# Reading a minibinder's interface with an Actinomycetes carrier domain

The target is a carrier domain-containing protein from Actinomycetes, possibly a single domain of it: MTRSPEISQAIFEDVKAVVVVTLDIEDQADDLGPETGLYGNLPELDSLTVVKLIVALQKRFGIEIEIVGDTFDTLGRLAAFVESKVR

The starting design is a 93-residue minibinder: PTVRIKFVLIYRKGGKEKRREVVVEFTEDDVTLVAMSYLRQLANEKGIEVKESYTLEELVNPIIGLAAYLAREFAKKLGIDEVELKFEYEINN

Predicted complex (target, then binder):
Amino acid sequence: MTRSPEISQAIFEDVKAVVVVTLDIEDQADDLGPETGLYGNLPELDSLTVVKLIVALQKRFGIEIEIVGDTFDTLGRLAAFVESKVR
Amino acid sequence: PTVRIKFVLIYRKGGKEKRREVVVEFTEDDVTLVAMSYLRQLANEKGIEVKESYTLEELVNPIIGLAAYLAREFAKKLGIDEVELKFEYEINN
């Protein structure tokens, strides 16, 4: 059974929206894609804003986020993690 | 009830002091969700005791611990020599 591209795109866009609002970077939204580097690469995302982002994602999607592996390496990896938790 | 936490991250980059300040406001449910998640992670990794219930004020401590952990990881990832995390919080009923 394969995941619908429309479902995956919807979750990606929802995750992107949470990131953009949380970091107050709406002016950069069109430049963000699945390969966009996050923690350590996006200057607006640091140890403080990651905490804020974790809360926002848990609240938005009703999930628990574990601080493991490369979850925050790229926007695409973050979105994939969220999708795996909402399924 | 809500918890409002002001975090201030202070570090040096390129010889210049940088400050990042963020205020996060949590409902009781939000605090419980993030704090208990982190406490359960620590219980699995380090064998700490996790109680069946905590007061809202008690749950602030794990959130601060998470932020401090992330501050250290931030410093390592970016090659920053010194990082300081300051915080203040207020519980509003």
């Amino acid at each position: 059974m394969t995941r619908s591209p429309e479902i995956s795109q919807a979750i990606f866009e929802d995750v992107k929206a949470v990131v953009v609002v949380t970091l107050d970077i709406e002016d950069q939204a069109d430049d963000l894609g699945p390969e966009t580097g996050l923690y350590g690469n996006l200057p607006e995302l640091d140890s403080l804003t990651v905490v804020k982002l974790i809360v926002a994602l848990q609240k938005r999607f009703g999930i628990e986020i574990e601080i493991v592996g490369d979850t925050f390496d790229t926007l695409g990896r973050l979105a994939a993690f969220v999708e795996s938790k909402v399924r | 009830p809500t918890v409002r936490i002001k975090f201030v991250l202070i570090y040096r980059k390129g010889g210049k002091e940088k400050r990042r300040e963020v205020v996060v406001e949590f409902t009781e449910d939000d605090v419980t969700l993030v704090a208990m998640s982190y406490l359960r992670q620590l219980a699995n990794e380090k064998g700490i005791e996790v109680k069946e219930s905590y007061t809202l004020e008690e749950l602030v401590n794990p959130i601060i611990g998470l932020a401090a952990y992330l501050a250290r990881e931030f410093a390592k990832k970016l090659g920053i020599d010194e990082v300081e995390l300051k915080f203040e919080y207020e519980i509003n009923n």

The site centres on the target helix running from Ser47 to Lys59, which presents hydrophobic Leu48, Val50 and Val55. Flanking target loops supply Tyr39, Ile67 and the acidic Asp46, Glu64, Glu66 and Asp73. The binder meets this surface with two strands and two helices.

All structures and binding effects here are predicted by a model, and none is an experimental observation. Each variant edits the binder and is compared with the parent sequence, the best design up to that point.

## Around the target's central helix

V34S with A71E makes no appreciable difference in silico, so the parent sequence stays. Binder Ser34 only grazes target Val55, where valine packs, while binder Glu71 gains a hydrogen bond to target Ser47. A loss and a gain may cancel, or both may be minor.

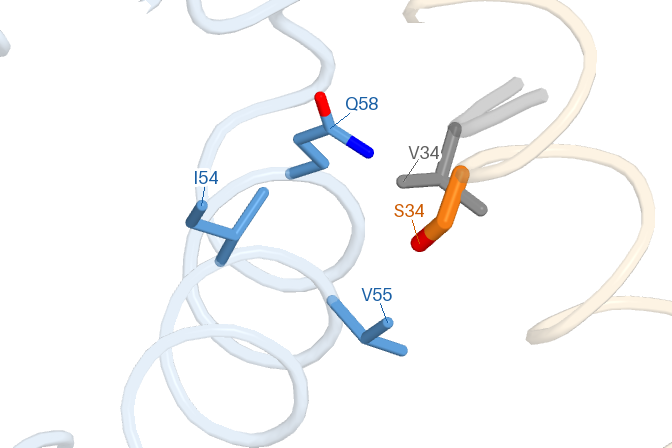
V34S beside target Ile54, Val55 and Gln58, with the old side chain gray, the new one orange and target residues blue. In every panel, a dashed line is a polar contact in that particular model; only those that persist from model to model count as bonds in the text.

V22T is expected to help greatly and is carried forward. On the binder's second strand, threonine keeps valine's branched shape and its contact with target Leu48, while adding a hydrogen bond to target Asp46. It probably suits this boundary between nonpolar and charged surface. The pose also shifts, bringing binder Ile5, Val24 and Phe26 onto Leu48 as some helix contacts lapse.

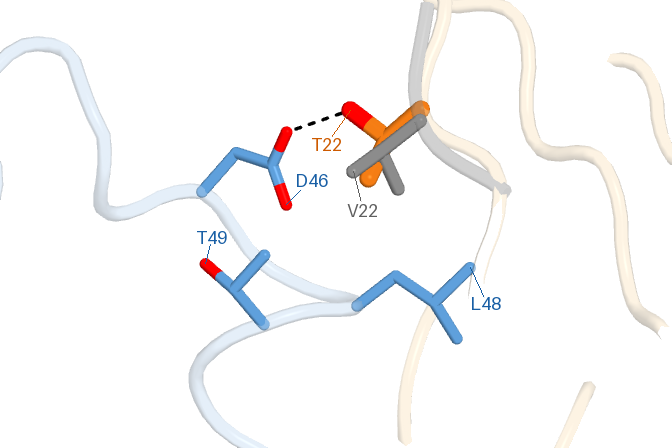
V22T with target Asp46, Leu48 and Thr49, the old binder overlaid on the new pose.

F26V with F74V underperforms badly in silico and is dropped. Binder Phe26 covers target Leu48, Val51 and Lys52, whereas valine scarcely reaches Lys52. On the binder's second helix, Val74 keeps target Tyr39 but loses Ser47 and Val50. Valine seems too short to replace these rings, though the two effects are not separated.

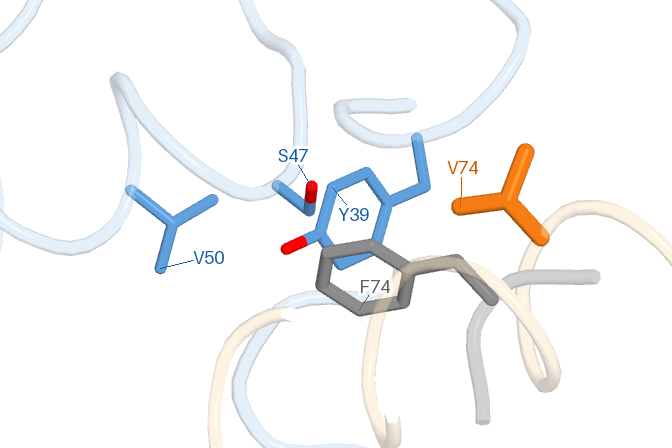
F74V with target Tyr39, Ser47 and Val50.

F7Q with N44R outperforms the parent sequence in silico, and both edits stay. On the binder's first strand, Gln7 still rests against target Leu48 and adds a hydrogen bond to Ser47. On its first helix, Arg44 forms a salt bridge with target Glu66, where asparagine has no lasting partner. Either new polar contact could account for the gain.

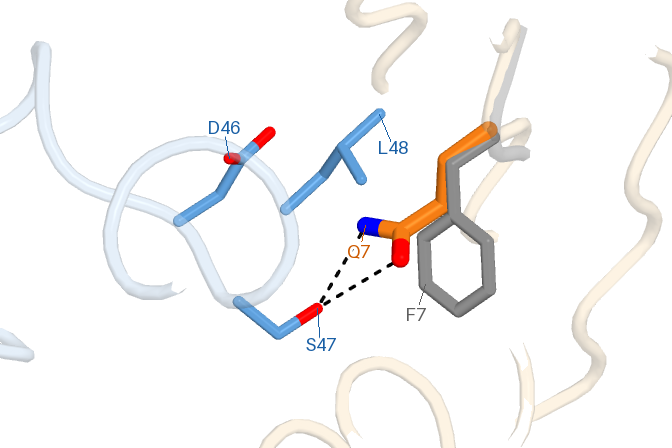
F7Q with target Asp46, Ser47 and Leu48.

## The binder's helices and the flanking loops

I63V with M73 introduced by E73M is expected to help, and the pair joins the parent sequence. Binder position 63 only brushes target Val51 with either side chain. Binder Met73, unlike glutamate, settles against target Gly69. That contact, or removing a negative charge near an acidic loop, may explain the result, but neither edit is tested alone.

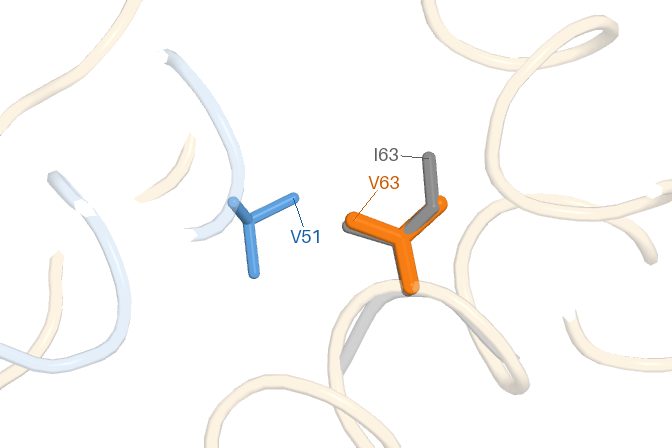
I63V with target Val51.

F74R is expected to hurt and is not kept. Binder Phe74 nestles among target Tyr39, Ser47, Val50 and Phe72. Arginine hydrogen-bonds to the Tyr39 backbone but packs against only Tyr39 and Gly40. The new bond apparently cannot repay the lost hydrophobic contact.

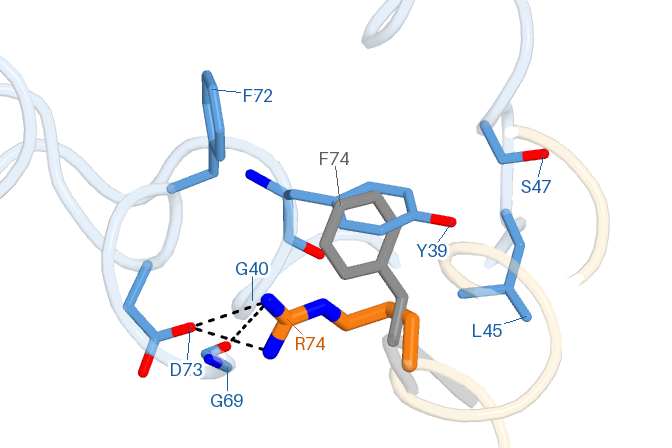
F74R with target Tyr39, Gly40, Leu45, Ser47, Gly69, Phe72 and Asp73.

Y38F comes out about level in silico, so tyrosine stays. Removing the hydroxyl from binder position 38, on the first helix, loosens its contact with target Ile67. That particular contact seems to contribute little.

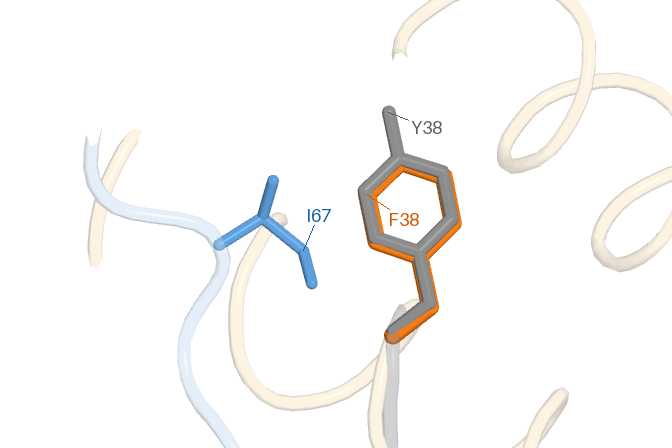
Y38F with target Ile67.

A71L with L78D underperforms in silico and is set aside. Binder Leu71 presses more closely on target Ser47, but binder Asp78 gives up leucine's contact with target Tyr39, and some packing elsewhere disappears. Crowding at 71 and a charge replacing nonpolar surface at 78 are both plausible causes.

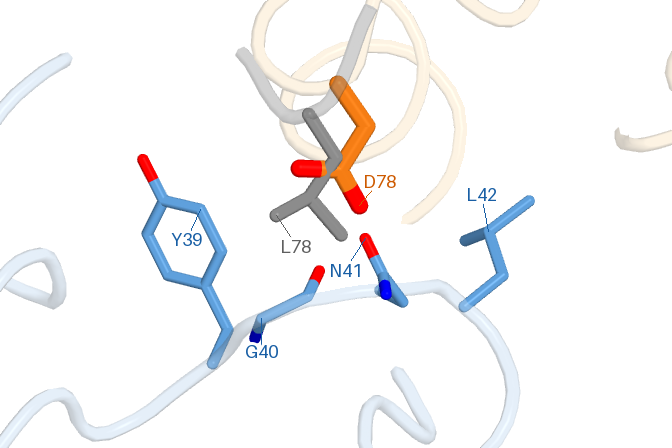
L78D with target Tyr39, Gly40, Asn41 and Leu42.

T22F with F74L is predicted to be roughly neutral and is not adopted. Binder Phe22 trades threonine's hydrogen bond and its contact with target Leu48 for packing along target Pro43, Leu45 and Asp46. Binder Leu74 keeps target Tyr39 and Ser47, exchanging Val50 and Phe72 for Leu45. New loop contacts may offset the losses, so the threonine hydrogen bond looks replaceable in this combination.

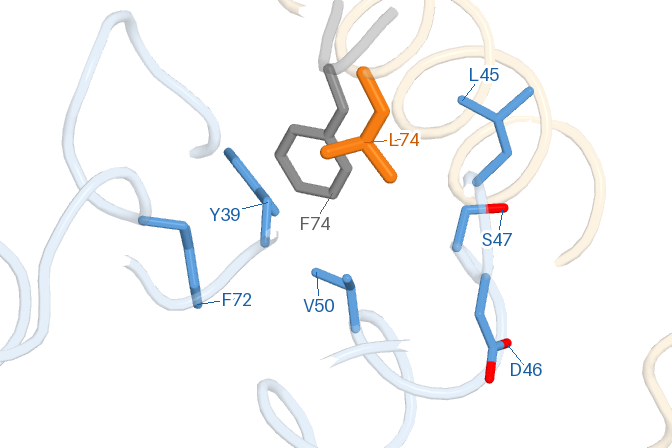
F74L with target Tyr39, Leu45, Asp46, Ser47, Val50 and Phe72.

S37Y with R40D is expected to hurt severely, leaving the parent sequence unchanged. Binder Tyr37 swaps serine's hydrogen bond to target Gln58 for one to the Ile65 backbone and packs more widely. However, the salt bridges from binder positions 40 and 44 to target Glu64 and Glu66 both vanish. Aspartate probably repels this acidic loop, and the bulky tyrosine may also displace neighbours.

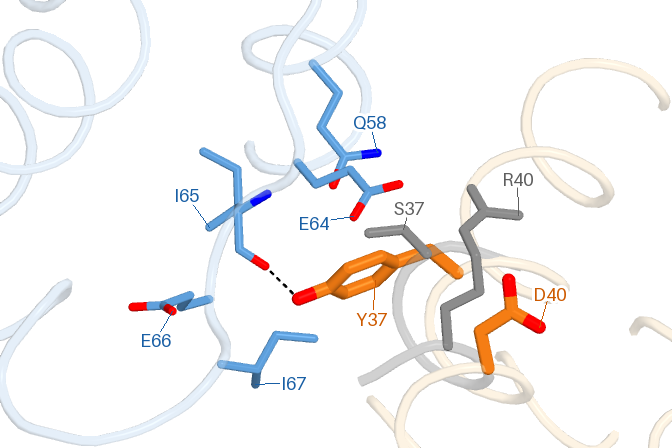
S37Y and R40D with target Gln58, Glu64, Ile65, Glu66 and Ile67.

Q41R with L70H underperforms by a wide margin in silico and is discarded. Binder Arg41 keeps the hydrogen bond to the target's Ile67 backbone but loses glutamine's packing on Glu66 and Ile67. Binder His70 touches target Ser47, Ile54 and Ile67 as well as leucine's partner, Val50. More contact need not be better: burying a polar ring in largely hydrophobic surroundings can be costly, although either edit could be responsible.

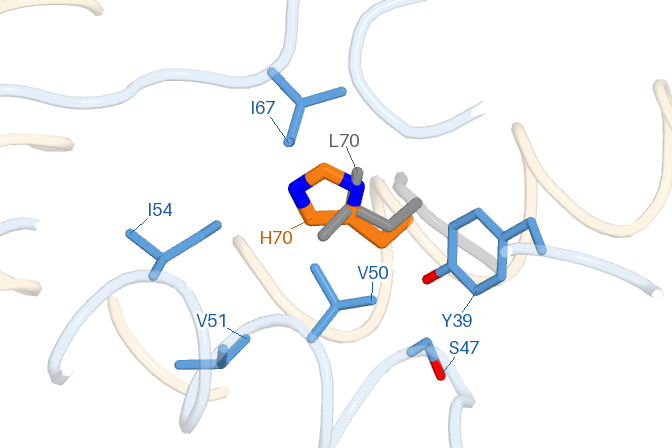
L70H with target Tyr39, Ser47, Val50, Val51, Ile54 and Ile67.

K77F with L78S is expected to hurt, and neither edit is retained. Binder Lys77 lies against target Tyr39, hydrogen-bonds to the Gly69 backbone and pairs with Asp73, while binder Leu78 also covers Tyr39. Neither replacement holds a stable contact, which likely loosens this end of the helix.

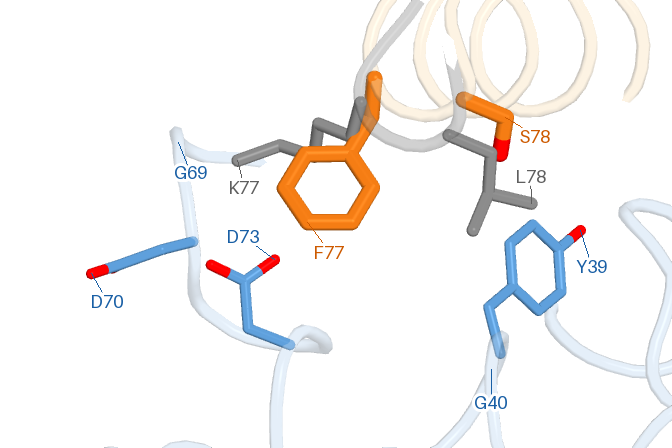
K77F and L78S with target Tyr39, Gly40, Gly69, Asp70 and Asp73.

## The surface around target Leu48

A67P with M73L underperforms in silico and is dropped. Binder Pro67 keeps alanine's backbone hydrogen bond to target Ser47 and extends its packing from Leu48 to Ser47 and Val51. Binder Leu73 loses methionine's contact with target Gly69. That loss may matter, as may proline's tendency to distort a helix.

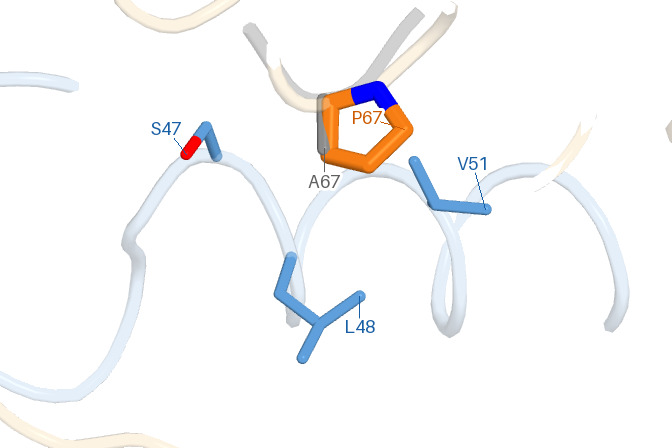
A67P with target Ser47, Leu48 and Val51.

F26V with R40S is expected to hurt and is not carried forward. Binder Val26 again surrenders the ring's broad coverage of the target helix, and binder Ser40 cannot make arginine's salt bridge to target Glu64. Both variants containing F26V fare worse, which suggests the ring matters without isolating its role.

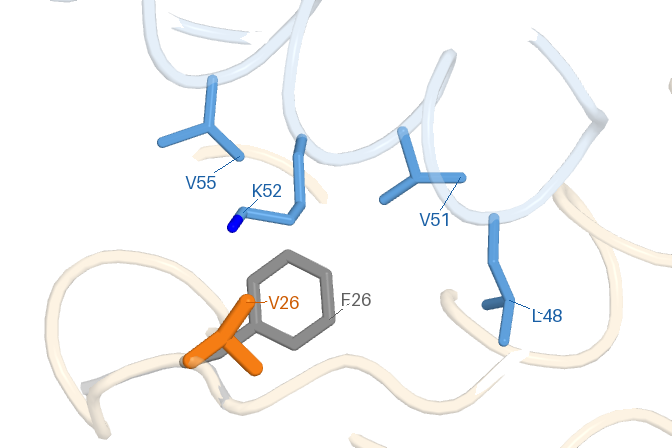
F26V with target Leu48, Val51, Lys52 and Val55.

A67L underperforms sharply in silico, so alanine remains. Leucine touches target Ser47, Leu48 and Val51, but the backbone hydrogen bond to Ser47 is lost, and binder Ile5 and Gln7 come away from target Leu48. The larger side chain probably wedges apart two closely fitted surfaces.

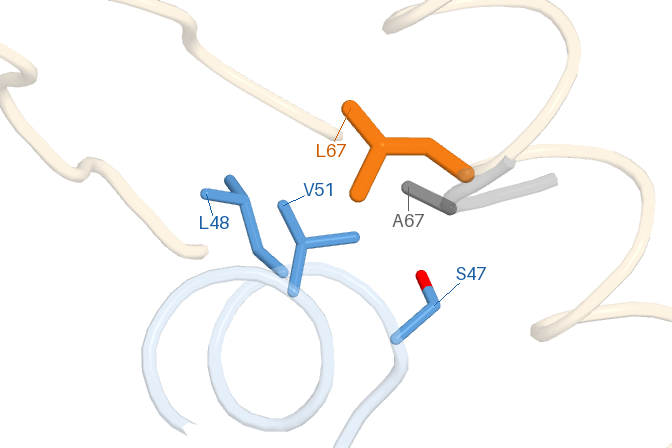
A67L with target Ser47, Leu48 and Val51.

R20I with V24I leaves the prediction essentially unchanged, and the parent sequence stands. Binder Ile20 rests on target Asp46, where arginine only skims nearby Pro43 and Glu44. Binder Ile24 meets target Leu48 and Lys52 just as valine does. These second-strand positions appear to have some latitude.

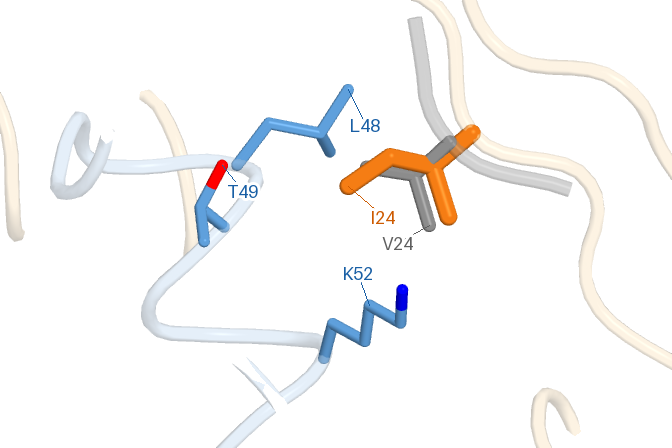
V24I with target Leu48, Thr49 and Lys52.

F26Y with M73H is expected to hurt and is left out. Binder Tyr26 hydrogen-bonds to the target's Leu48 backbone but stops packing against Leu48 and Val55. Binder His73 gains a hydrogen bond to the target's Gly69 backbone as binder Lys77 loses its own. Polar groups must shed water to form such bonds, so the exchanges may cost more than they return.

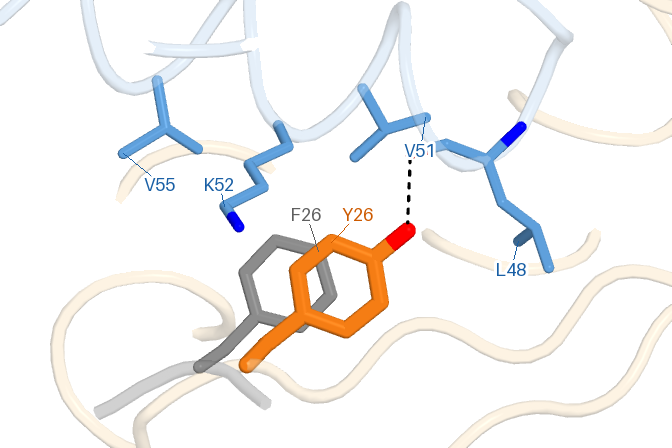
F26Y with target Leu48, Val51, Lys52 and Val55.

## The whole interface

The best design carries V22T, F7Q, N44R, I63V and E73M. It far outperforms the start in silico, and its interface is predicted with confidence.

Its sequence is: PTVRIKQVLIYRKGGKEKRRETVVEFTEDDVTLVAMSYLRQLAREKGIEVKESYTLEELVNPVIGLAAYLARMFAKKLGIDEVELKFEYEINN

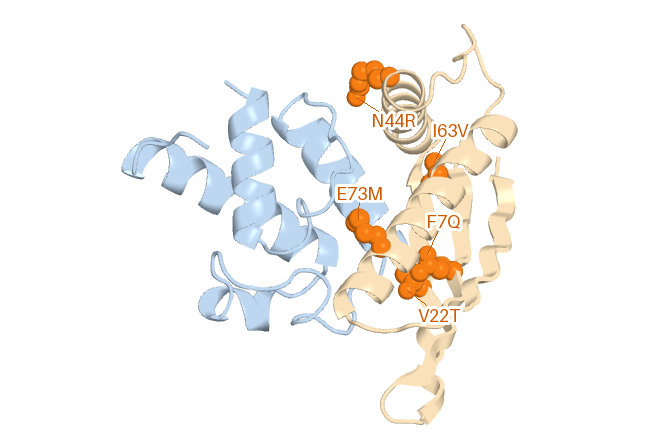
The whole final complex, with the target pale blue, the binder pale orange and side chains that differ from the start as orange spheres.

The predictions favor a binder that covers the target's central helix with hydrophobic side chains, here binder Ile5, Val24, Phe26, Val34 and Leu70. At the edge of that patch, binder Thr22 and Gln7 combine packing on target Leu48 with hydrogen bonds to Asp46 and Ser47. Binder position 67 does best as a small alanine, and position 74 as a large nonpolar residue facing target Tyr39.

Around this core, the predictions favor positive charge, with binder Arg40, Arg44 and Lys77 opposite target Glu64, Glu66 and Asp73, while binder Gln41, Met73 and Leu78 lie against the loops. Single edits argue against bulk at binder position 67 and arginine at 74. Paired edits, less decisively, argue against shrinking the binder's Phe26 or Phe74 to valine, putting polar rings at 26 or 70, and placing aspartate at 40 or 78.